# Fitting a nanobody to an archaeal DUF371 protein

An arginine stands out at this site on the target, a DUF371 domain-containing protein from Archaea. It sits in a loop and brings a positive charge to a surface with several acidic side chains.

Target sequence: MEITIVGTGHKNINATHKTTLEITKEPYLTPTGDCIVGINIDKSMVDFSEEIREKIRSSDKIIVEIIVGDLKETIVGKGHKDLILNHPTDIVIRKSNFICPRTLIINADKSANDLNREIVERLKKGENLIFKIIIL

Starting binder, a 117-residue nanobody: QVQLAESGGGLVQPGGSLRLSCSASGGTDSIRRMGWYRQAPGKQRELVASIGLIGGGGTNYADSVKGRFTISRDNVEKRVYLEMNNLKPEDTAVYYCNAVKGPDDYWGQGTQVTVSS

The predicted pose of the binder on its target:
Amino acid sequence: MEITIVGTGHKNINATHKTTLEITKEPYLTPTGDCIVGINIDKSMVDFSEEIREKIRSSDKIIVEIIVGDLKETIVGKGHKDLILNHPTDIVIRKSNFICPRTLIINADKSANDLNREIVERLKKGENLIFKIIIL
Amino acid sequence: QVQLAESGGGLVQPGGSLRLSCSASGGTDSIRRMGWYRQAPGKQRELVASIGLIGGGGTNYADSVKGRFTISRDNVEKRVYLEMNNLKPEDTAVYYCNAVKGPDDYWGQGTQVTVSS
């Protein structure tokens, strides 16, 4: 099962946060948003079906692919039964096990700081980002 | 570091109105969004309304409150308000102020809203 979300880059993407990575529907980004790697996303967790939410909650392996042009980053984490998965604007990947209304997956192996810097430089130039969620 | 103070909760009859207020202090630079969540006994905390504090940001409302609740802001004071009209028993919950600063969420201690005859 796969969900594809499309967003855009922004000149203020630094991607330096050590424990999280975020994409958002919001159209703006300041330099202090150091976890955000994509803005203006076309859908958020509010748009998930309940079937998708249940599969995420029950999965112990979820793959996220971040694709910019011909470059790809792969992030692996897991769901949790307490995930809410209906936030209207924000999607957050966490290395920790912290759950809040914005959390998609926990115990991820990568955060914003771990992204390939070539991906980050393309995002800073405004290139589009594809965020794929793959539920096994 | 960010501290949130809610006020305005209480007991009201069905069809009544309340106005919640939340102020932020302590490191309020770069708060990008503030809003209100609520949690009824035995239920998950759910978004009620949010408002962007940075230009271009907008408002979001839960479907259950659209047309009845209005969120507004005072960006100079880092304060948000929730006008709650035509209140119903299902609106009974603890209402929590929320602020988003960078990757972090900050929460107030909550204020009880009870809608009952």

Every structure and outcome here is computed, and none comes from measurement. Numbering runs sequentially along each chain and follows no antibody scheme.

That target arginine is Arg102. At the start, the binder's CDR3 loop meets it with a salt bridge from Asp105 and a backbone hydrogen bond from Pro103. In CDR1, binder Arg32 and Arg33 pair with the target's acids, while in CDR2, binder Ile54 rests on target Tyr28.

## Mutant 1

Q: Do S30E, I54V and D104E together leave binding better or worse than in the starting design?

A: Neither; predicted binding looks about equal. In CDR1, Glu30 leans on target Thr32, which serine only grazed. Binder Val54 keeps the contact with target Tyr28, and binder Glu104, like the aspartate before it, hardly reaches target Arg102. The changes are not kept.

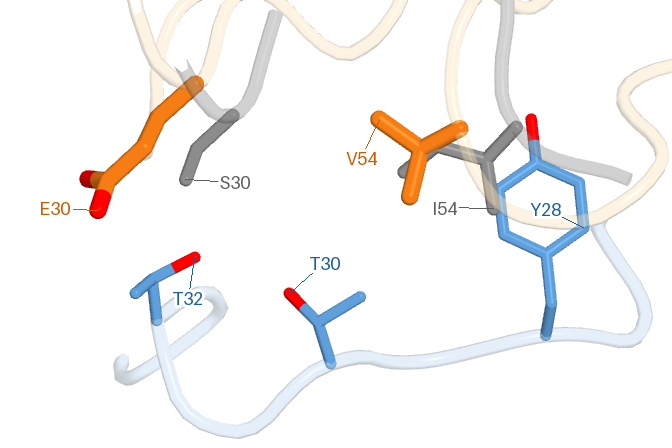
I54V and S30E near target Tyr28, Thr30 and Thr32, with old side chains gray, new ones orange and target residues blue. Dashes in these pictures mark polar contacts in a single prediction; only those that persist from model to model count as bonds in the text.

## Mutant 2

Q: Should I worry that I54L might wreck binding?

A: No, it is predicted to leave binding about as it is. Leucine lies against target Tyr28 as isoleucine did, suggesting that the ring accepts various branched hydrophobic partners. The starting design stays.

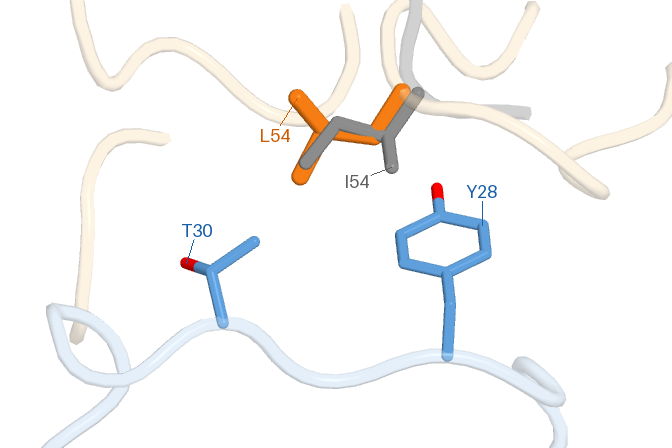
I54L beside target Tyr28 and Thr30.

## Mutant 3

Q: Would the G56V mutant be expected to bind less well than the best design so far?

A: No, comparable binding is expected. This CDR2 glycine only brushes target Pro27 and Tyr28. Valine settles against that tyrosine, and binder Ile54 gains contact with target Thr30, but the added contact brings no clear benefit, and the change is dropped.

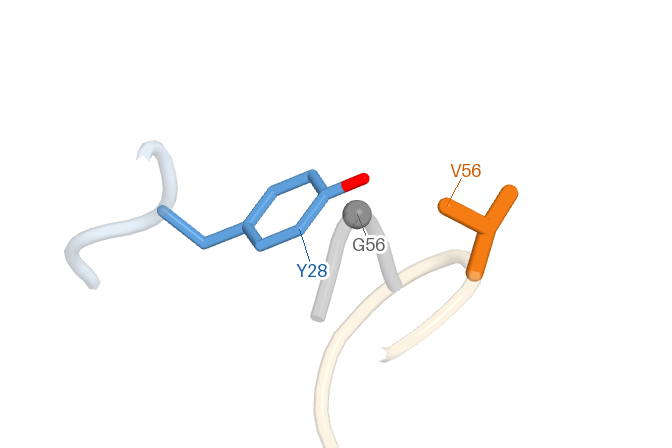
G56V beside target Tyr28, with the old binder laid onto the new pose.

## Mutant 4

Q: What happens to binding when the binder carries P103W?

A: Predicted binding deteriorates sharply. Binder Pro103 nestles against target His17 and Cys35 while its backbone bonds to target Arg102. With tryptophan, the binder cannot be placed reliably on the target. The large ring may not fit, or CDR3 may need proline's rigidity.

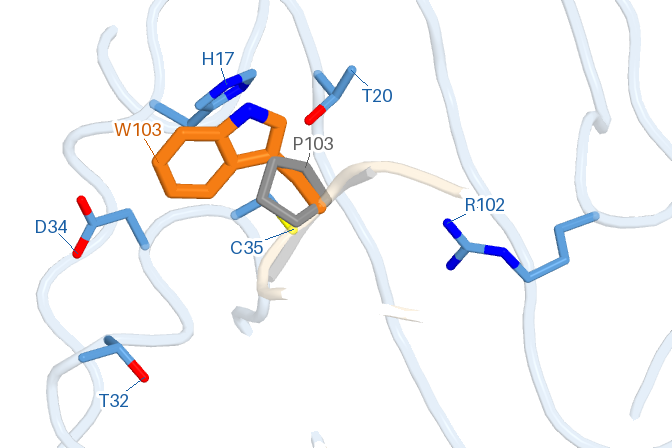
P103W among target His17, Thr20, Cys35 and Arg102.

## Mutant 5

Q: What would you expect R33A to do to the strength of binding, if anything?

A: I would expect it to weaken binding greatly. Binder Arg33 forms salt bridges with target Glu26 and Asp90 and a hydrogen bond with target Thr89. Alanine's methyl group can supply none of these, and no dependable complex emerges.

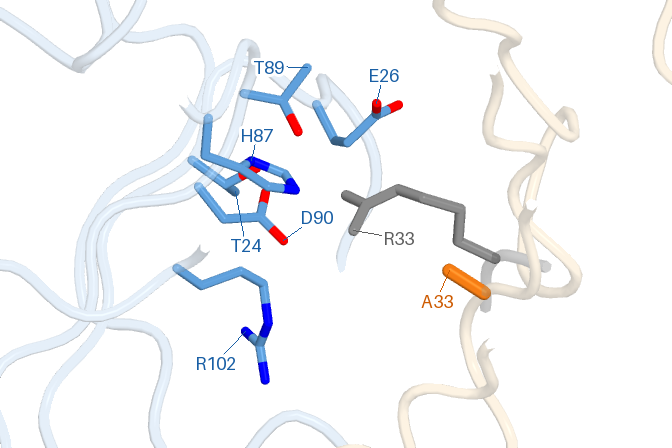
R33A near target Glu26, Thr89 and Asp90.

## Mutant 6

Q: Do I54L, V100I and G102D leave binding better or worse than in the best design so far?

A: Far better, by prediction, and all three are carried forward. Binder Leu54 stays on target Tyr28. In CDR3, Ile100 presses against target Arg102, which valine scarcely reached. Where glycine made only glancing contacts, binder Asp102 lies against target Cys35 and forms a salt bridge with target Arg102.

There are possible costs: the new acid sits near target Glu22 and Asp90, binder Arg33 loses its bridge to target Asp90, and binder Tyr37 loses its hydrogen bond to target His87. Since I54L alone makes little difference, the CDR3 pair probably supplies the gain.

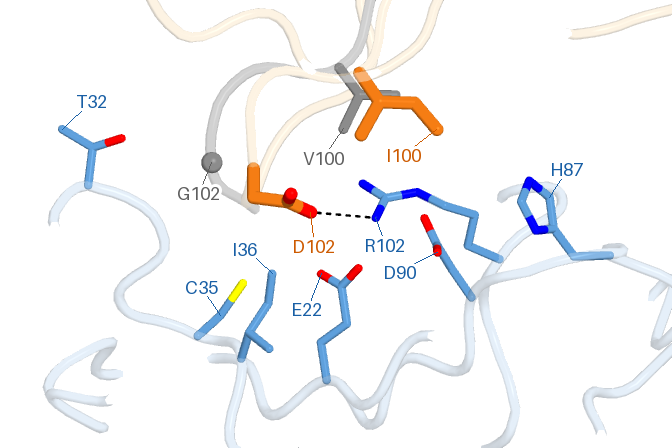
G102D and V100I near target Glu22, Cys35, Asp90 and Arg102.

## Mutant 7

Q: I'm worried that G52A, D102I and D105G might wreck binding. Should I be?

A: Yes, binding is predicted to worsen greatly, with no trustworthy arrangement of the pair. Gly52 in CDR2 has no steady target contact to lose, but binder Asp102 and Asp105 both pair with target Arg102. Removing those acids is a plausible cause, though no change is isolated.

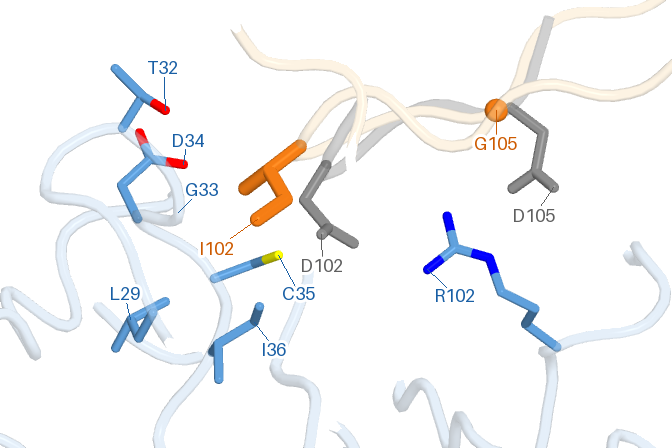
D102I and D105G near target Cys35 and Arg102, with the mutant laid onto the earlier design's pose.

## Mutant 8

Q: Would the R33K mutant be expected to bind less well than the best design so far?

A: Yes, much weaker binding is predicted. Lysine keeps the salt bridge to target Glu26, lies against that residue and adds a hydrogen bond to target Thr89. Binder Tyr37 also regains target His87. However, binder Arg32 loses its own bridge to target Glu26, which may contribute. Positive charge alone seems insufficient at binder position 33.

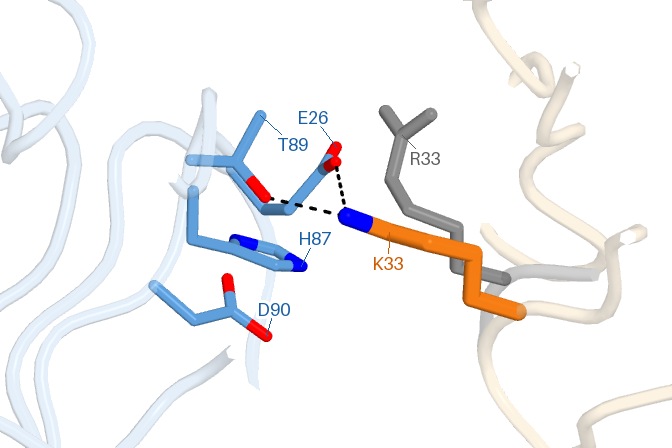
R33K near target Glu26, His87, Thr89 and Asp90.

## Mutant 9

Q: What happens to binding when the binder carries R33N?

A: Binding is predicted to deteriorate. The short, neutral asparagine gives up the salt bridge and only skims target Glu26, and binder Arg32 loses its backbone hydrogen bond to target Tyr28. Arginine's reach and broad charged tip may both matter, though the contacts do not explain why asparagine costs less than lysine.

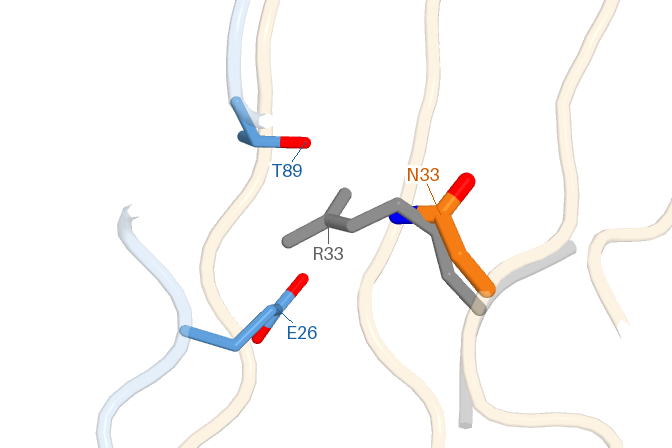
R33N near target Glu26 and Thr89.

## Mutant 10

Q: What would you expect R32T, G52R and P103I to do to binding, if anything?

A: I would expect them to weaken it severely. Binder Arg32 bridges target Glu22, Glu26 and Asp90, which threonine cannot do. The mutant also adds bulk to CDR2 and removes the proline that meets target His17. Its placement is uncertain, and the blame cannot be divided.

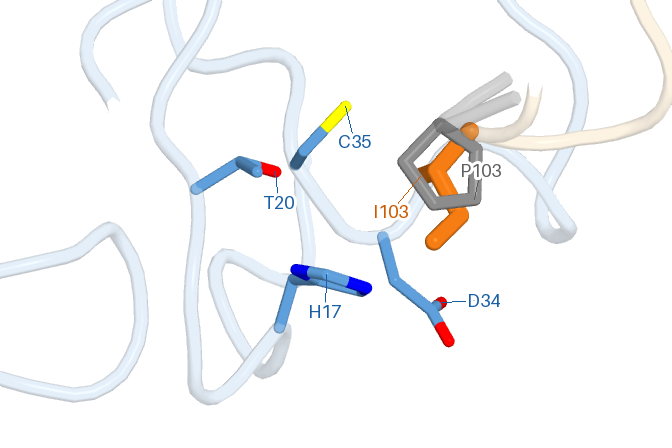
P103I near target His17, Thr20 and Cys35.

## Mutant 11

Q: Does L53F leave binding better or worse than in the best design so far?

A: Worse, according to the prediction. Neither side chain at this CDR2 position touches the target steadily, yet binder Arg32 loses its backbone hydrogen bond to target Tyr28. The effect may be indirect, and the contacts leave its cause open.

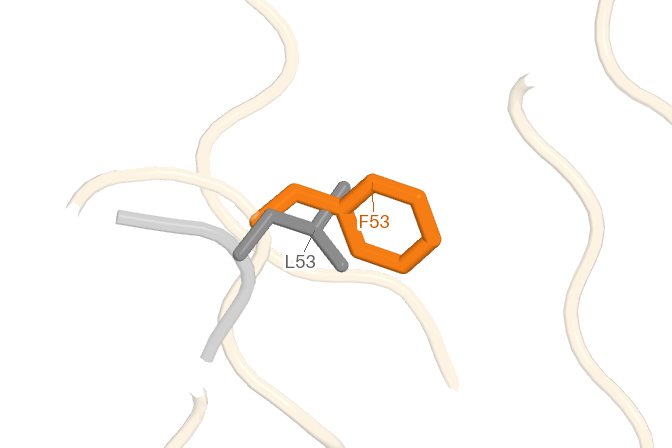
L53F, with no target residue close enough to be drawn.

## Mutant 12

Q: Should I worry that G55L, G57A and P103Y might spoil binding?

A: Yes, predicted binding is far worse, and no convincing complex appears. The two CDR2 glycines lightly touch target Pro27 and Tyr28, and may give their loop useful flexibility. Tyrosine replaces the proline beside target His17, echoing P103W, but any of the three changes could contribute.

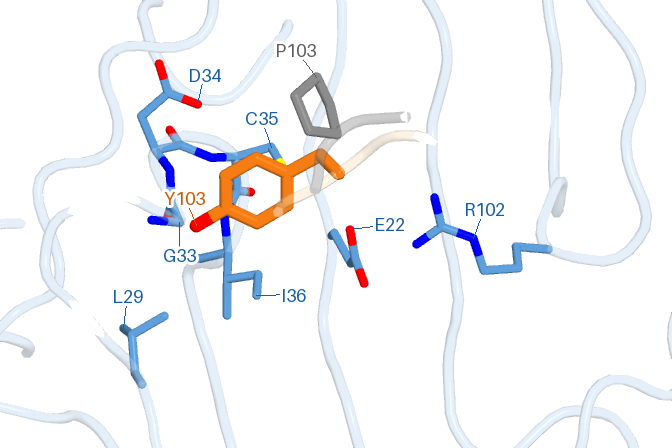
P103Y near target Glu22, Cys35 and Arg102, with the mutant laid onto the earlier design's pose.

## Mutant 13

Q: Would weaker binding be expected with P103N, D104G and D105R?

A: Yes, far weaker binding is predicted, and the binder's position is unresolved. Binder Asp104 has little contact to lose, but the proline goes too, and the salt bridge from binder Asp105 gives way to a charge that could repel target Arg102. These effects cannot be separated.

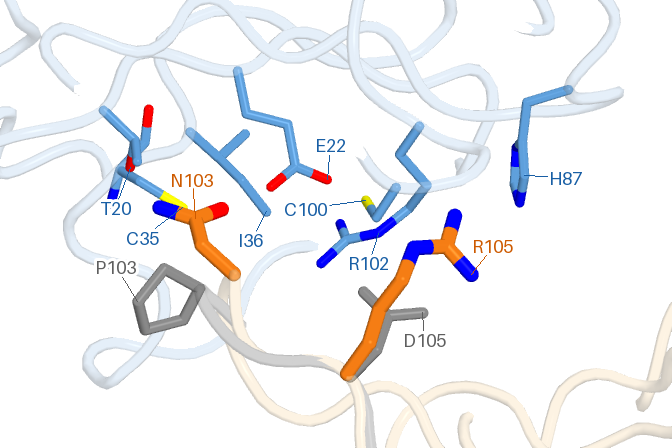
P103N and D105R near target Thr20, Cys35 and Arg102, with the mutant laid onto the earlier design's pose.

## Mutant 14

Q: What happens to binding when the binder carries I100V?

A: Modelled binding deteriorates. One carbon smaller, valine nearly loses touch with target Arg102. Binder Arg33 regains target Asp90 and binder Tyr37 regains target His87, yet these do not compensate. This reversal isolates a benefit of binder Ile100, probably from covering the target arginine's side chain.

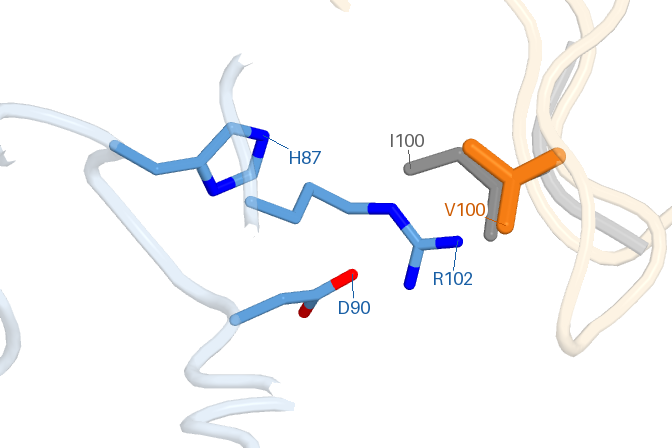
I100V near target His87, Asp90 and Arg102.

## Mutant 15

Q: What would you expect D102M to do to the strength of binding, if anything?

A: I would expect a large loss. Methionine cannot replace the salt bridge to target Arg102, and the binder finds no reliable placement. The starting design manages with glycine here, so hydrophobic bulk beside target Cys35 may add to the trouble.

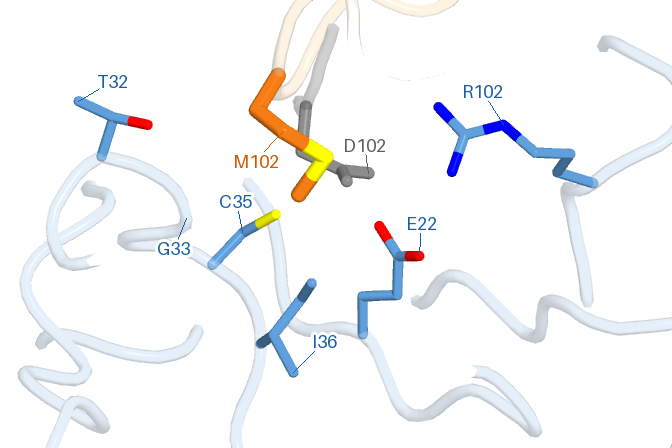
D102M near target Glu22, Cys35 and Arg102.

## Mutant 16

Q: Does G52S leave binding better or worse than in the best design so far?

A: Better, by prediction, and the change is kept. Where glycine had no steady contact, this CDR2 serine forms a hydrogen bond to target Glu26, plausibly because a small hydroxyl suits that acid. Binder Pro103 also gains contact with target Thr20. Binder Arg32 loses its backbone bond to target Tyr28, so that bond appears dispensable.

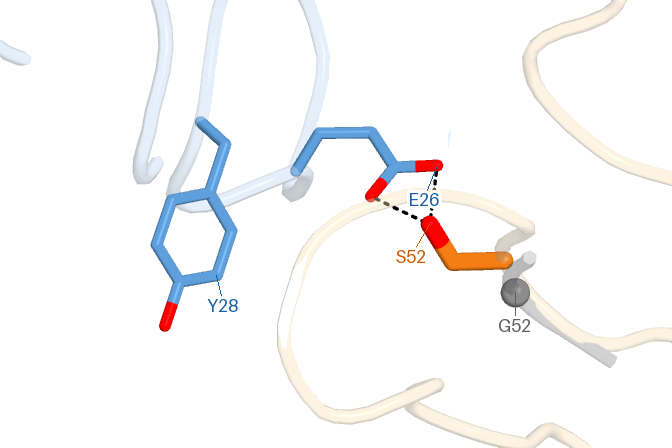
G52S near target Glu26 and Tyr28.

## What this target wants

Mutant 16 is the best design overall, carrying G52S, I54L, V100I and G102D. It is predicted to bind far better than the start, with moderate confidence in the modelled interface.

Final sequence: QVQLAESGGGLVQPGGSLRLSCSASGGTDSIRRMGWYRQAPGKQRELVASISLLGGGGTNYADSVKGRFTISRDNVEKRVYLEMNNLKPEDTAVYYCNAIKDPDDYWGQGTQVTVSS

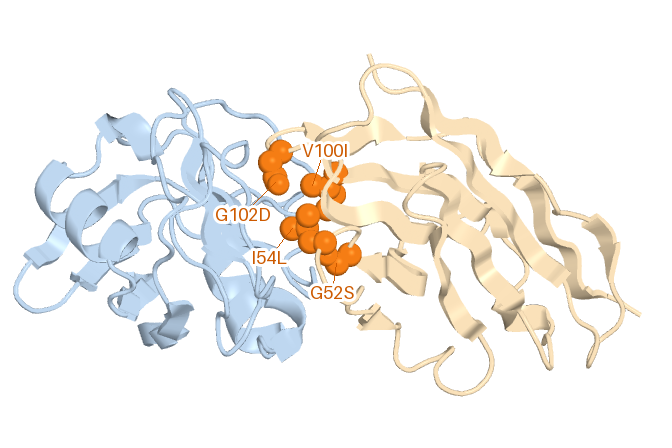
The whole final complex, with the target pale blue, the binder pale orange and side chains that differ from the start as orange spheres.

The predictions favor surrounding target Arg102 with the binder's CDR3: acids at 102 and 105, isoleucine at 100, and proline at 103, which also meets target His17 and Thr20. For the target's acidic Glu22, Glu26 and Asp90, they favor binder arginines at 32 and 33 and a small hydrogen bond donor at 52. Binder Arg32 and Asp105 are never changed alone, so their importance is less certain.

Binder position 54 accepts branched hydrophobic residues against target Tyr28. The unchanged framework adds Tyr37 and Trp107 against target Pro101, and Leu47 and Asn60 against target Pro88.

In the binder, the predictions argue against replacing Pro103 or Arg33, even by lysine in the latter case. They also disfavor removing the acids at 102 and 105, shortening Ile100 and placing phenylalanine at 53.